# Side-chain swaps in an antibody against ArsD

The starting design is an antibody Fv modelled against ArsD, the arsenical resistance operon trans-acting repressor from Clostridiaceae. All structures and binding effects described here are computed predictions, and none has been measured.

Target sequence: MSENCEIKIYEKALCCESGVCGPSVDPELLRITTVIRGLNKKGFGARRYNLSMHPMEFAKNPGLTELMKEKGMSVLPVTLMNGKIVKTGEYPSTEELSTWTGLQTEELEGSNDKLLTL

Starting design: VH: EVQLVQSGAEVKKPGASVKVSCKASGYTSTSAIYHWVRQAPGQGLEWIGGIFDFVEFPKYRQKFQGRVTMTADTSTSTVYMELSSLRSEDTAVYYCARVVIYRDSSGRPVLDDVWGQGTLVTVSS VL: DVQVTQSPSSLSASVGDRVTITCRSSQSLLLGGSPTWLSWYLHKPGKAPQLLIYEVSKRASGVPDRFSGSGSGTDFTLTISSLQPEDFATYYCMQYTLMPATFGQGTKVEIK

Predicted starting complex, target first:
Amino acid sequence: MSENCEIKIYEKALCCESGVCGPSVDPELLRITTVIRGLNKKGFGARRYNLSMHPMEFAKNPGLTELMKEKGMSVLPVTLMNGKIVKTGEYPSTEELSTWTGLQTEELEGSNDKLLTL
Amino acid sequence: EVQLVQSGAEVKKPGASVKVSCKASGYTSTSAIYHWVRQAPGQGLEWIGGIFDFVEFPKYRQKFQGRVTMTADTSTSTVYMELSSLRSEDTAVYYCARVVIYRDSSGRPVLDDVWGQGTLVTVSS
Amino acid sequence: DVQVTQSPSSLSASVGDRVTITCRSSQSLLLGGSPTWLSWYLHKPGKAPQLLIYEVSKRASGVPDRFSGSGSGTDFTLTISSLQPEDFATYYCMQYTLMPATFGQGTKVEIK
Repeated sequence: MSENCEIKIYEKALCCESGVCGPSVDPELLRITTVIRGLNKKGFGARRYNLSMHPMEFAKNPGLTELMKEKGMSVLPVTLMNGKIVKTGEYPSTEELSTWTGLQTEELEGSNDKLLTL
Repeated sequence: EVQLVQSGAEVKKPGASVKVSCKASGYTSTSAIYHWVRQAPGQGLEWIGGIFDFVEFPKYRQKFQGRVTMTADTSTSTVYMELSSLRSEDTAVYYCARVVIYRDSSGRPVLDDVWGQGTLVTVSS
Repeated sequence: DVQVTQSPSSLSASVGDRVTITCRSSQSLLLGGSPTWLSWYLHKPGKAPQLLIYEVSKRASGVPDRFSGSGSGTDFTLTISSLQPEDFATYYCMQYTLMPATFGQGTKVEIK
């Protein structure tokens, strides 16, 4: 791909972004944390925005705010690629991200880079 | 051309509550953030909290958490701020503001904000 | 919460003077990949605050060219290149990059 792919994920207010919140672990949030790191290591400019902390990032996207007005909070998380909505209601899978970016799934998660293998 | 008109001045006793309204007039179909700011006599501006008009999700400054409630009525284009358990230090002019980001003719994002005229709330025994 | 400190608290100036007001944030407002949401307001007694600058350096609609903003990270500046009679007011910076939004304590610009 000759141009940078901008990936932005808009998510609900979260207890913590990493997926580790006291004794609780959210495996999906841990996976997406890892994958975002992998994307940025490859120069893709991936970002996550929290409704509670980053309201202006939501407000500047009329397609997103119109969708939220119509369907409420359940539409989150929402993933945008280069300003276009590509997924709603759940985080993109690693396989979806591999397809969209051309990176291999190993590049996104790494065989030895799982964040919480302890 | 959005204009914000706030409800009139209020005089309250300590321990009471006040509910200030902020009505948007003009073209208001664009999603916006409303937020409330106050200024006590001799003091600077103080942010109280904010609410989206497109989803009910208020955010408050911690100092006001538990005493403030912000709501929106999209059918009347009106937002409200209710402050309870009033104290004399809550005497202030309360402003609402509407923040919108729109795209200009070249597609570039532009921020526009509009402020209400302010509502004096006086808390005295 | 992010503290925002303005300098100076007040200043005296004459019409035509160049005025510079600084705003320092207790935490970096540079998030990478996102705008820095830092604004400057003008406020006169009995009137609502007026937005001058948003996103560090962008002039709001109808704001004269003599107002400019600059900065990044923790340090931000409002400059009035040639002070006019209508510019005697109190100026506030406000950050809303990291919620909750916070105002600086204000800078009163008085006629000398």

Residues are numbered sequentially along each chain, not by an antibody scheme. Both antibody chains meet the target helix running from Pro55 to Lys60. Heavy-chain Ile33, Val99 and Ile101 rest against it, as do light-chain Trp37, Tyr96 and Met99. In CDR-H2, heavy-chain Phe52, Phe54, Val55 and Phe57 cover a largely nonpolar patch that includes target Leu51, Met68 and Met73. CDR-L1 adds hydrogen bonds, mostly through its backbone, to target strand residues Arg47 and Tyr49.

Each candidate is made from, and compared with, the best design so far, called the parent.

## 1. Light-chain Y96T

The swap Y96T is made in CDR-L3, and the predicted outcome for binding is an improvement. Tyr96 lies against target Met56, which the smaller threonine only grazes. Elsewhere, light-chain Met99 gains a backbone-to-backbone hydrogen bond with target Met53, heavy-chain Phe52 reaches target Ala59, and light-chain Gly33 moves its hydrogen bond from target Tyr49 to Lys8. Removing the bulky ring may let the surrounding loops settle more favorably. This candidate becomes the parent.

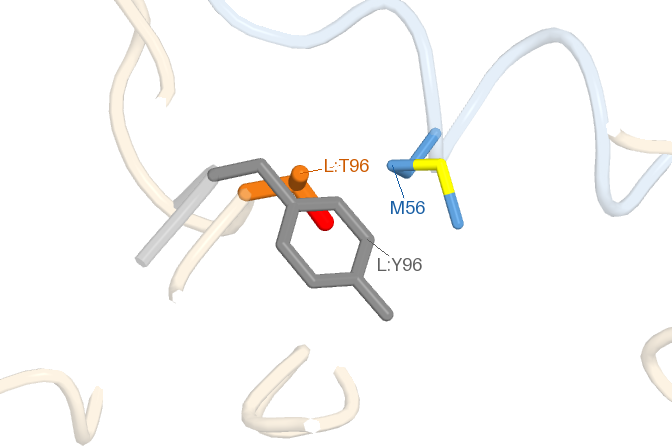
Light-chain Y96T beside target Met56, with the old side chain gray, the new one orange and the target blue. Dashes in these pictures mark polar contacts in a single prediction; the text follows the consensus of the predictions, so the two can differ.

## 2. Light-chain G33P

For G33P in CDR-L1, the computed binding outlook is likely negative. Gly33 hydrogen-bonds through its backbone to target Lys8, but the proline variant cannot be placed reliably, so its contacts are unknown. Proline restricts the backbone and lacks an amide hydrogen, either of which could disturb a loop that binds through its main chain. Glycine stays.

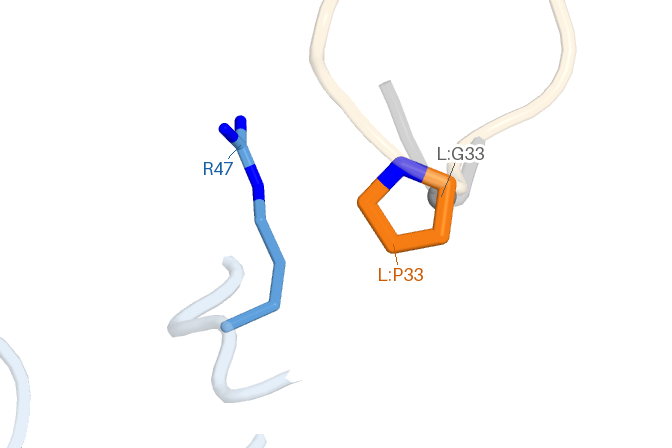
Light-chain G33P, shown with target Arg47.

## 3. Heavy-chain K59T

According to the prediction, K59T in CDR-H2 makes the antibody better at holding the target. Lys59 brushes target loop residues Ser52 and Met53, and threonine keeps only a faint contact with Ser52. The contacts do not explain the gain, though a short, neutral side chain may be easier to accommodate than a flexible, charged one. The swap is carried forward.

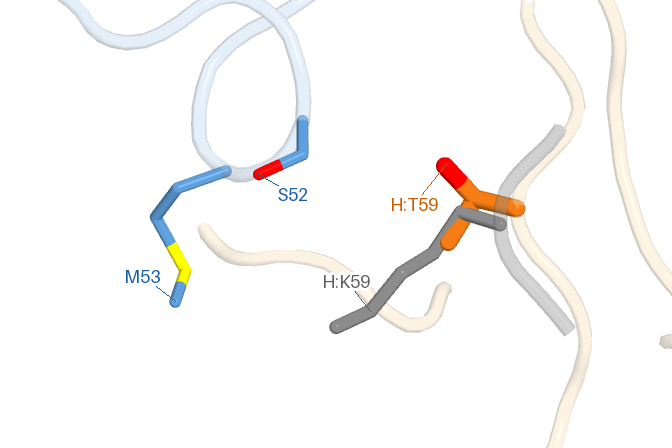
Heavy-chain K59T with target Ser52 and Met53.

## 4. Light-chain S34Y

With S34Y in CDR-L1, binding is expected to fall sharply relative to the parent. Ser34 hydrogen-bonds to target Tyr49, whereas the variant yields no dependable model of the complex. Tyrosine also has a hydroxyl, but carries it on a large ring that probably fits poorly where this loop meets the strand. The parent is kept.

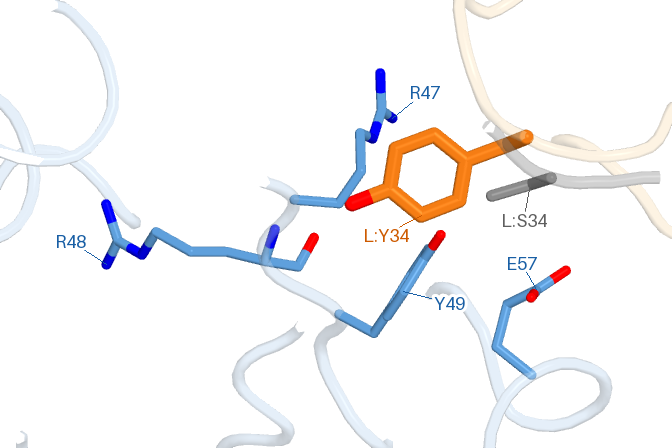
Light-chain S34Y, with the variant laid onto the parent's pose, alongside target Arg47, Arg48, Tyr49 and Glu57.

## 5. Light-chain W37Y

CDR-L1 receives the swap W37Y, and the predicted result is a large decline in binding. Trp37 does two jobs, lying against target Met56 and Lys60 while hydrogen-bonding to Glu57. The variant's placement is too uncertain to interpret, but tyrosine's smaller ring may be unable to cover the same stretch of helix. Tryptophan remains.

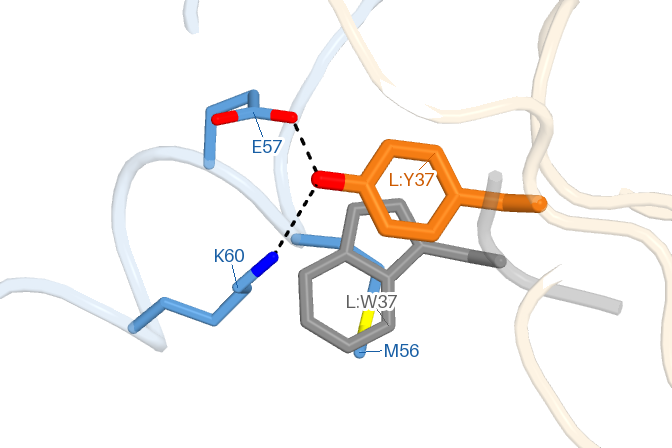
Light-chain W37Y with target Met56, Glu57 and Lys60.

## 6. Heavy-chain I101Y

The modelled binding outlook for I101Y in CDR-H3 is likely negative. In the parent, Ile101 touches target Ala59 and Lys60. Tyrosine keeps only Lys60, and the backbone hydrogen bond between light-chain Met99 and target Met53 disappears. A compact, branched side chain seems to fit beside the small alanine better than a long, flat one. The swap is dropped.

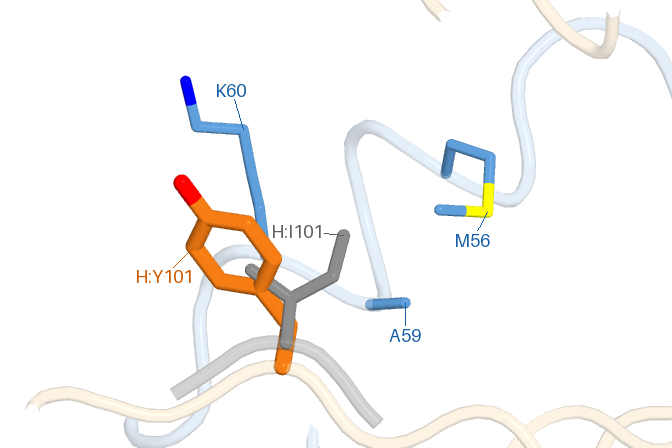
Heavy-chain I101Y with target Met56, Ala59 and Lys60.

## 7. Heavy-chain F54V

F54V in CDR-H2 is predicted to strengthen the antibody's hold. Phe54 spans target Thr65, Met68 and Lys69, while valine touches only Lys69. Other residues gain, however: heavy-chain Phe52 meets target Met68, heavy-chain Val55 meets target Gly72, and light-chain Ser34 adds a hydrogen bond to target Glu57. As in the first candidate, trimming a ring appears to help other residues fit. This candidate is the new parent.

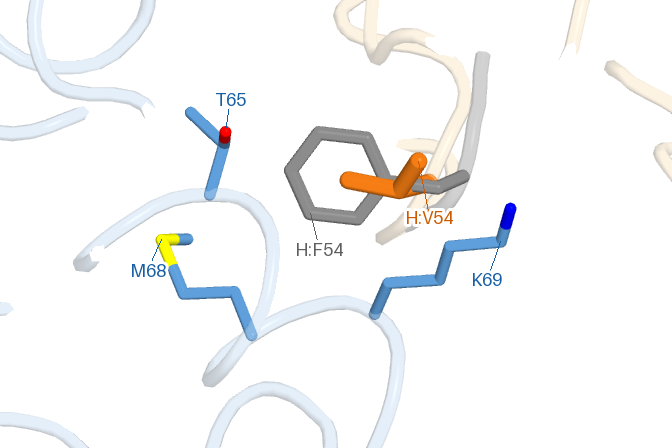
Heavy-chain F54V with target Thr65, Met68 and Lys69.

## 8. Light-chain S34Y

When S34Y is applied to the updated parent, binding is expected to decrease greatly. Serine's hydrogen bonds to target Tyr49 and Glu57 give way to tyrosine contacts with target Arg47, Tyr49 and His54, plus a hydrogen bond to the Arg48 backbone. Light-chain Glu55 even gains a salt bridge with target Lys60.

Yet heavy-chain Phe52 and Ile101 both lose target Ala59, and light-chain Leu31 loses its backbone hydrogen bond to target Arg47. The ring may win its local contacts by shifting the antibody out of a better overall position. Serine stays.

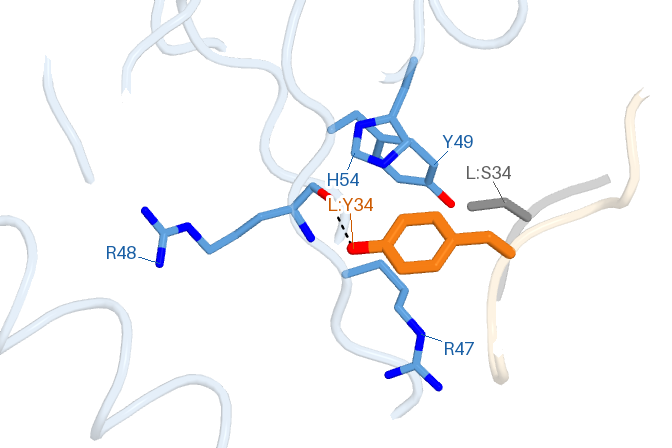
Light-chain S34Y, with the parent laid onto the new pose, alongside target Arg47, Arg48, Tyr49 and His54.

## 9. Heavy-chain F52Y + light-chain T96M

Two swaps are made together, F52Y in CDR-H2 and T96M in CDR-L3, and the computed outcome is a steep decline in binding. Heavy-chain Tyr52 keeps the phenylalanine's contacts with target Leu51, Phe58, Thr65 and Met68 and adds a hydrogen bond to Thr65, but loses Ala59. Light-chain Met96 touches target Met56, as threonine does in this parent.

Among other shifts, heavy-chain Ile33 loses target Met56 and heavy-chain Ile101 loses target Ala59. Added bulk may unsettle the fit around the helix, but neither swap can be blamed alone. Both are discarded.

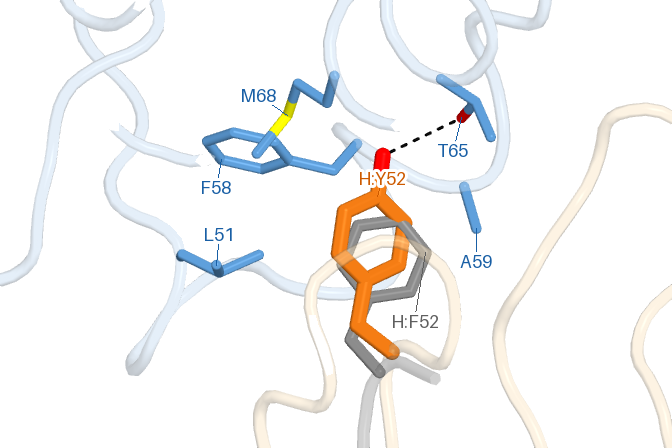
Heavy-chain F52Y with target Leu51, Phe58, Ala59, Thr65 and Met68.

## 10. Heavy-chain T59D + light-chain L31F

For T59D + L31F, the predicted binding outlook is strongly negative. In the parent, heavy-chain Thr59 skims target Ser52, and the backbone of light-chain Leu31 hydrogen-bonds to target Arg47. No trustworthy arrangement emerges for the variant. A charge in CDR-H2 or a ring in CDR-L1 could each be costly, and this pair cannot separate them. The parent stands.

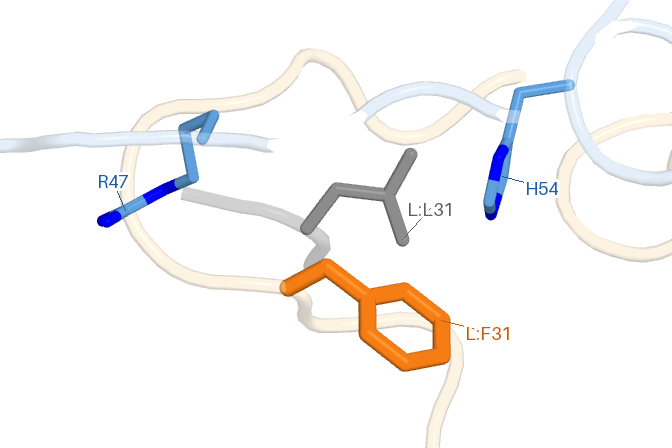
Light-chain L31F with target Arg47 and His54.

## 11. Heavy-chain S31A + P109R

According to the prediction, S31A + P109R gives the antibody a better hold. In CDR-H1, alanine sits against target Thr65, which serine hardly reaches. In CDR-H3, Pro109 has no consistent target contact, and arginine brings a positive charge near target Lys60, normally an unfavorable pairing.

CDR-L1 also adjusts: light-chain Leu31 meets target His54, and the backbones of light-chain Gly32 and Gly33 take over from Ser34 in bonding to target Tyr49. These gains may outweigh the repulsion, though neither swap is tested alone. Both pass into the parent.

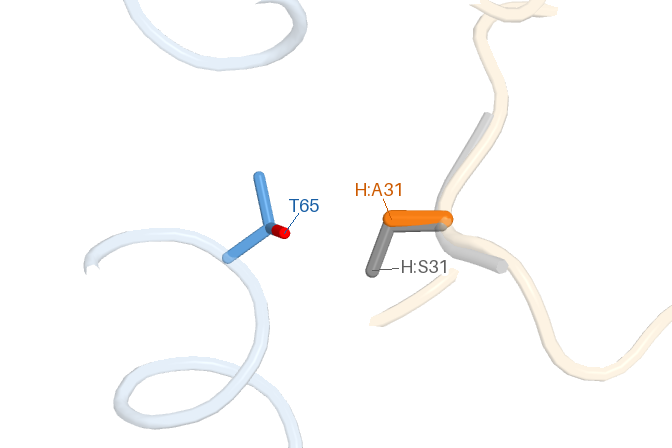
Heavy-chain S31A with target Thr65.

## 12. Heavy-chain V55Y

Once V55Y is introduced in CDR-H2, binding is expected to decrease relative to the parent. Valine nestles against target Met68, Gly72 and Met73. Tyrosine keeps both methionines and trades Gly72 for Leu51, while heavy-chain Phe52 loses target Met68. The new ring may compete with its neighbor for the same nonpolar patch. Valine is retained.

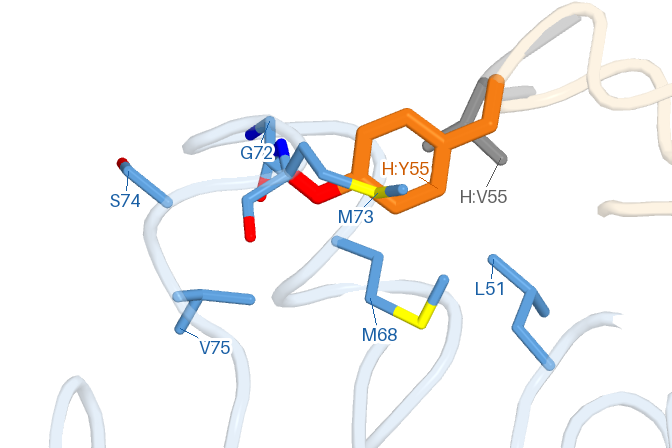
Heavy-chain V55Y with target Leu51, Met68 and Gly72 through Val75.

## 13. Light-chain W37Y

W37Y is made in the current parent, and the predicted outcome is a decline in binding. Tyrosine preserves the contact with target Met56 and the hydrogen bond to Glu57, but loses Lys60. The recent gains at light-chain Leu31, Gly32 and Gly33 vanish, and light-chain Ser34 bonds to target Tyr49 again. The Glu57 bond alone seems insufficient, suggesting that tryptophan's breadth matters too. The parent is unchanged.

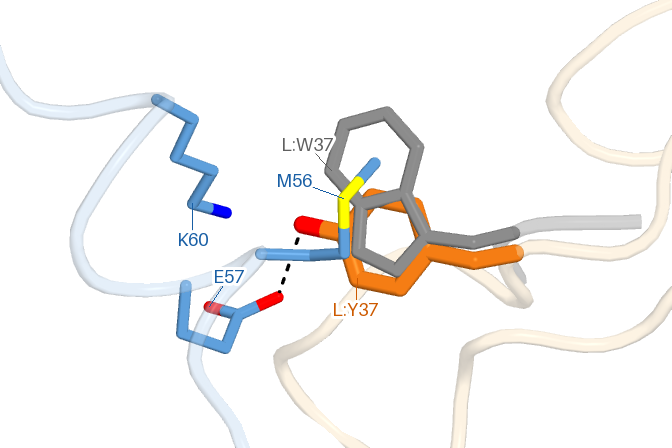
Light-chain W37Y beside target Met56, Glu57 and Lys60.

## 14. Heavy-chain L111M

The computed binding outlook for L111M in CDR-H3 is likely neutral. Methionine makes fuller contact with target Met56 than leucine does, and light-chain Met99 picks up target Ser52. These extra contacts bring no clear benefit, perhaps because ordering the more flexible side chain offsets them. Leucine stays.

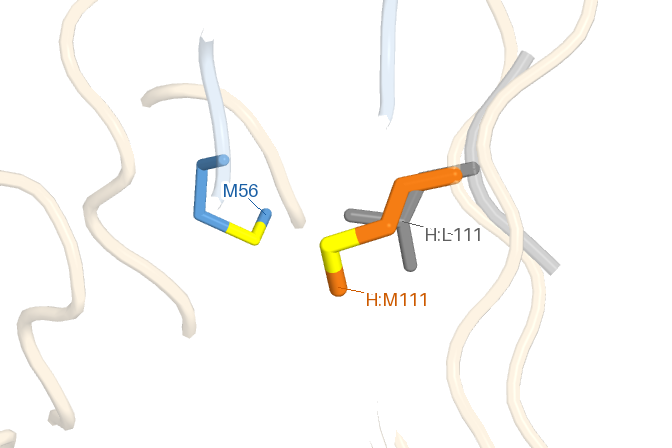
Heavy-chain L111M with target Met56.

## 15. Heavy-chain F52P

F52P in CDR-H2 is predicted to make the antibody far worse at holding the target. Phe52 sits among target Leu51, Phe58, Ala59 and Met68, and the variant has no reliable binding position. Proline would probably leave that nonpolar space unfilled and might also distort the loop. The swap is rejected.

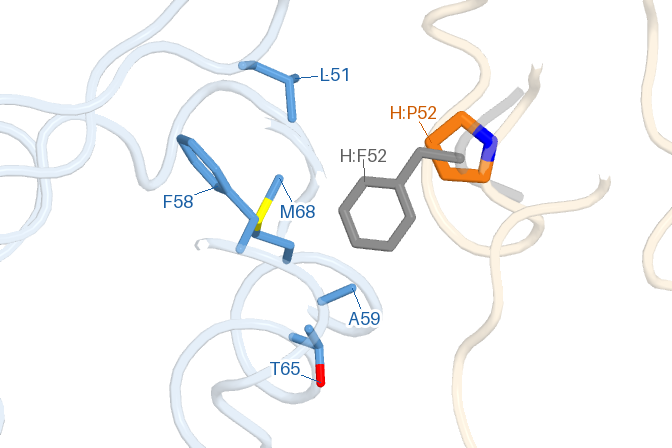
Heavy-chain F52P, with the variant laid onto the parent's pose, alongside target Leu51, Phe58, Ala59, Thr65 and Met68.

## The resulting design

Candidate 11 is the best overall and is predicted to bind far better than the start. It combines heavy-chain S31A + F54V + K59T + P109R with light-chain Y96T.

Final design: VH: EVQLVQSGAEVKKPGASVKVSCKASGYTSTAAIYHWVRQAPGQGLEWIGGIFDVVEFPTYRQKFQGRVTMTADTSTSTVYMELSSLRSEDTAVYYCARVVIYRDSSGRRVLDDVWGQGTLVTVSS VL: DVQVTQSPSSLSASVGDRVTITCRSSQSLLLGGSPTWLSWYLHKPGKAPQLLIYEVSKRASGVPDRFSGSGSGTDFTLTISSLQPEDFATYYCMQTTLMPATFGQGTKVEIK

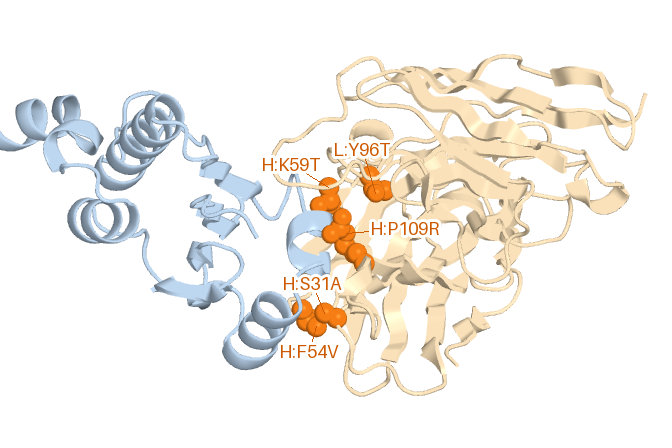
The final complex, with the target pale blue, the antibody pale orange and side chains that differ from the start as orange spheres.

## What ArsD wants from a binder

The predictions favor close nonpolar cover of the target's Pro55 to Lys60 helix and the adjoining patch around Leu51, Met68 and Met73. They prefer phenylalanine at heavy-chain 52, branched isoleucine at heavy-chain 101, and tryptophan at light-chain 37, which combines broad contact with a hydrogen bond to target Glu57. Heavy-chain Ile33 and Phe57 and light-chain Met99 also carry the modelled interface, though no candidate varies them.

Around these residues, the predictions favor modest side chains: valine at heavy-chain 54 and 55, and threonine at heavy-chain 59 and light-chain 96. Against target Arg47 and Tyr49, they favor a CDR-L1 that bonds through its backbone and keeps light-chain Gly33 and Ser34 small. Heavy-chain Ala31 and Arg109 are supported only as a pair.

The predictions disfavor proline at light-chain 33 or heavy-chain 52, and tyrosine at light-chain 34 or 37 or heavy-chain 55 or 101. On this surface, a side chain that adds contacts of its own can still lower predicted binding when the residues around it lose theirs.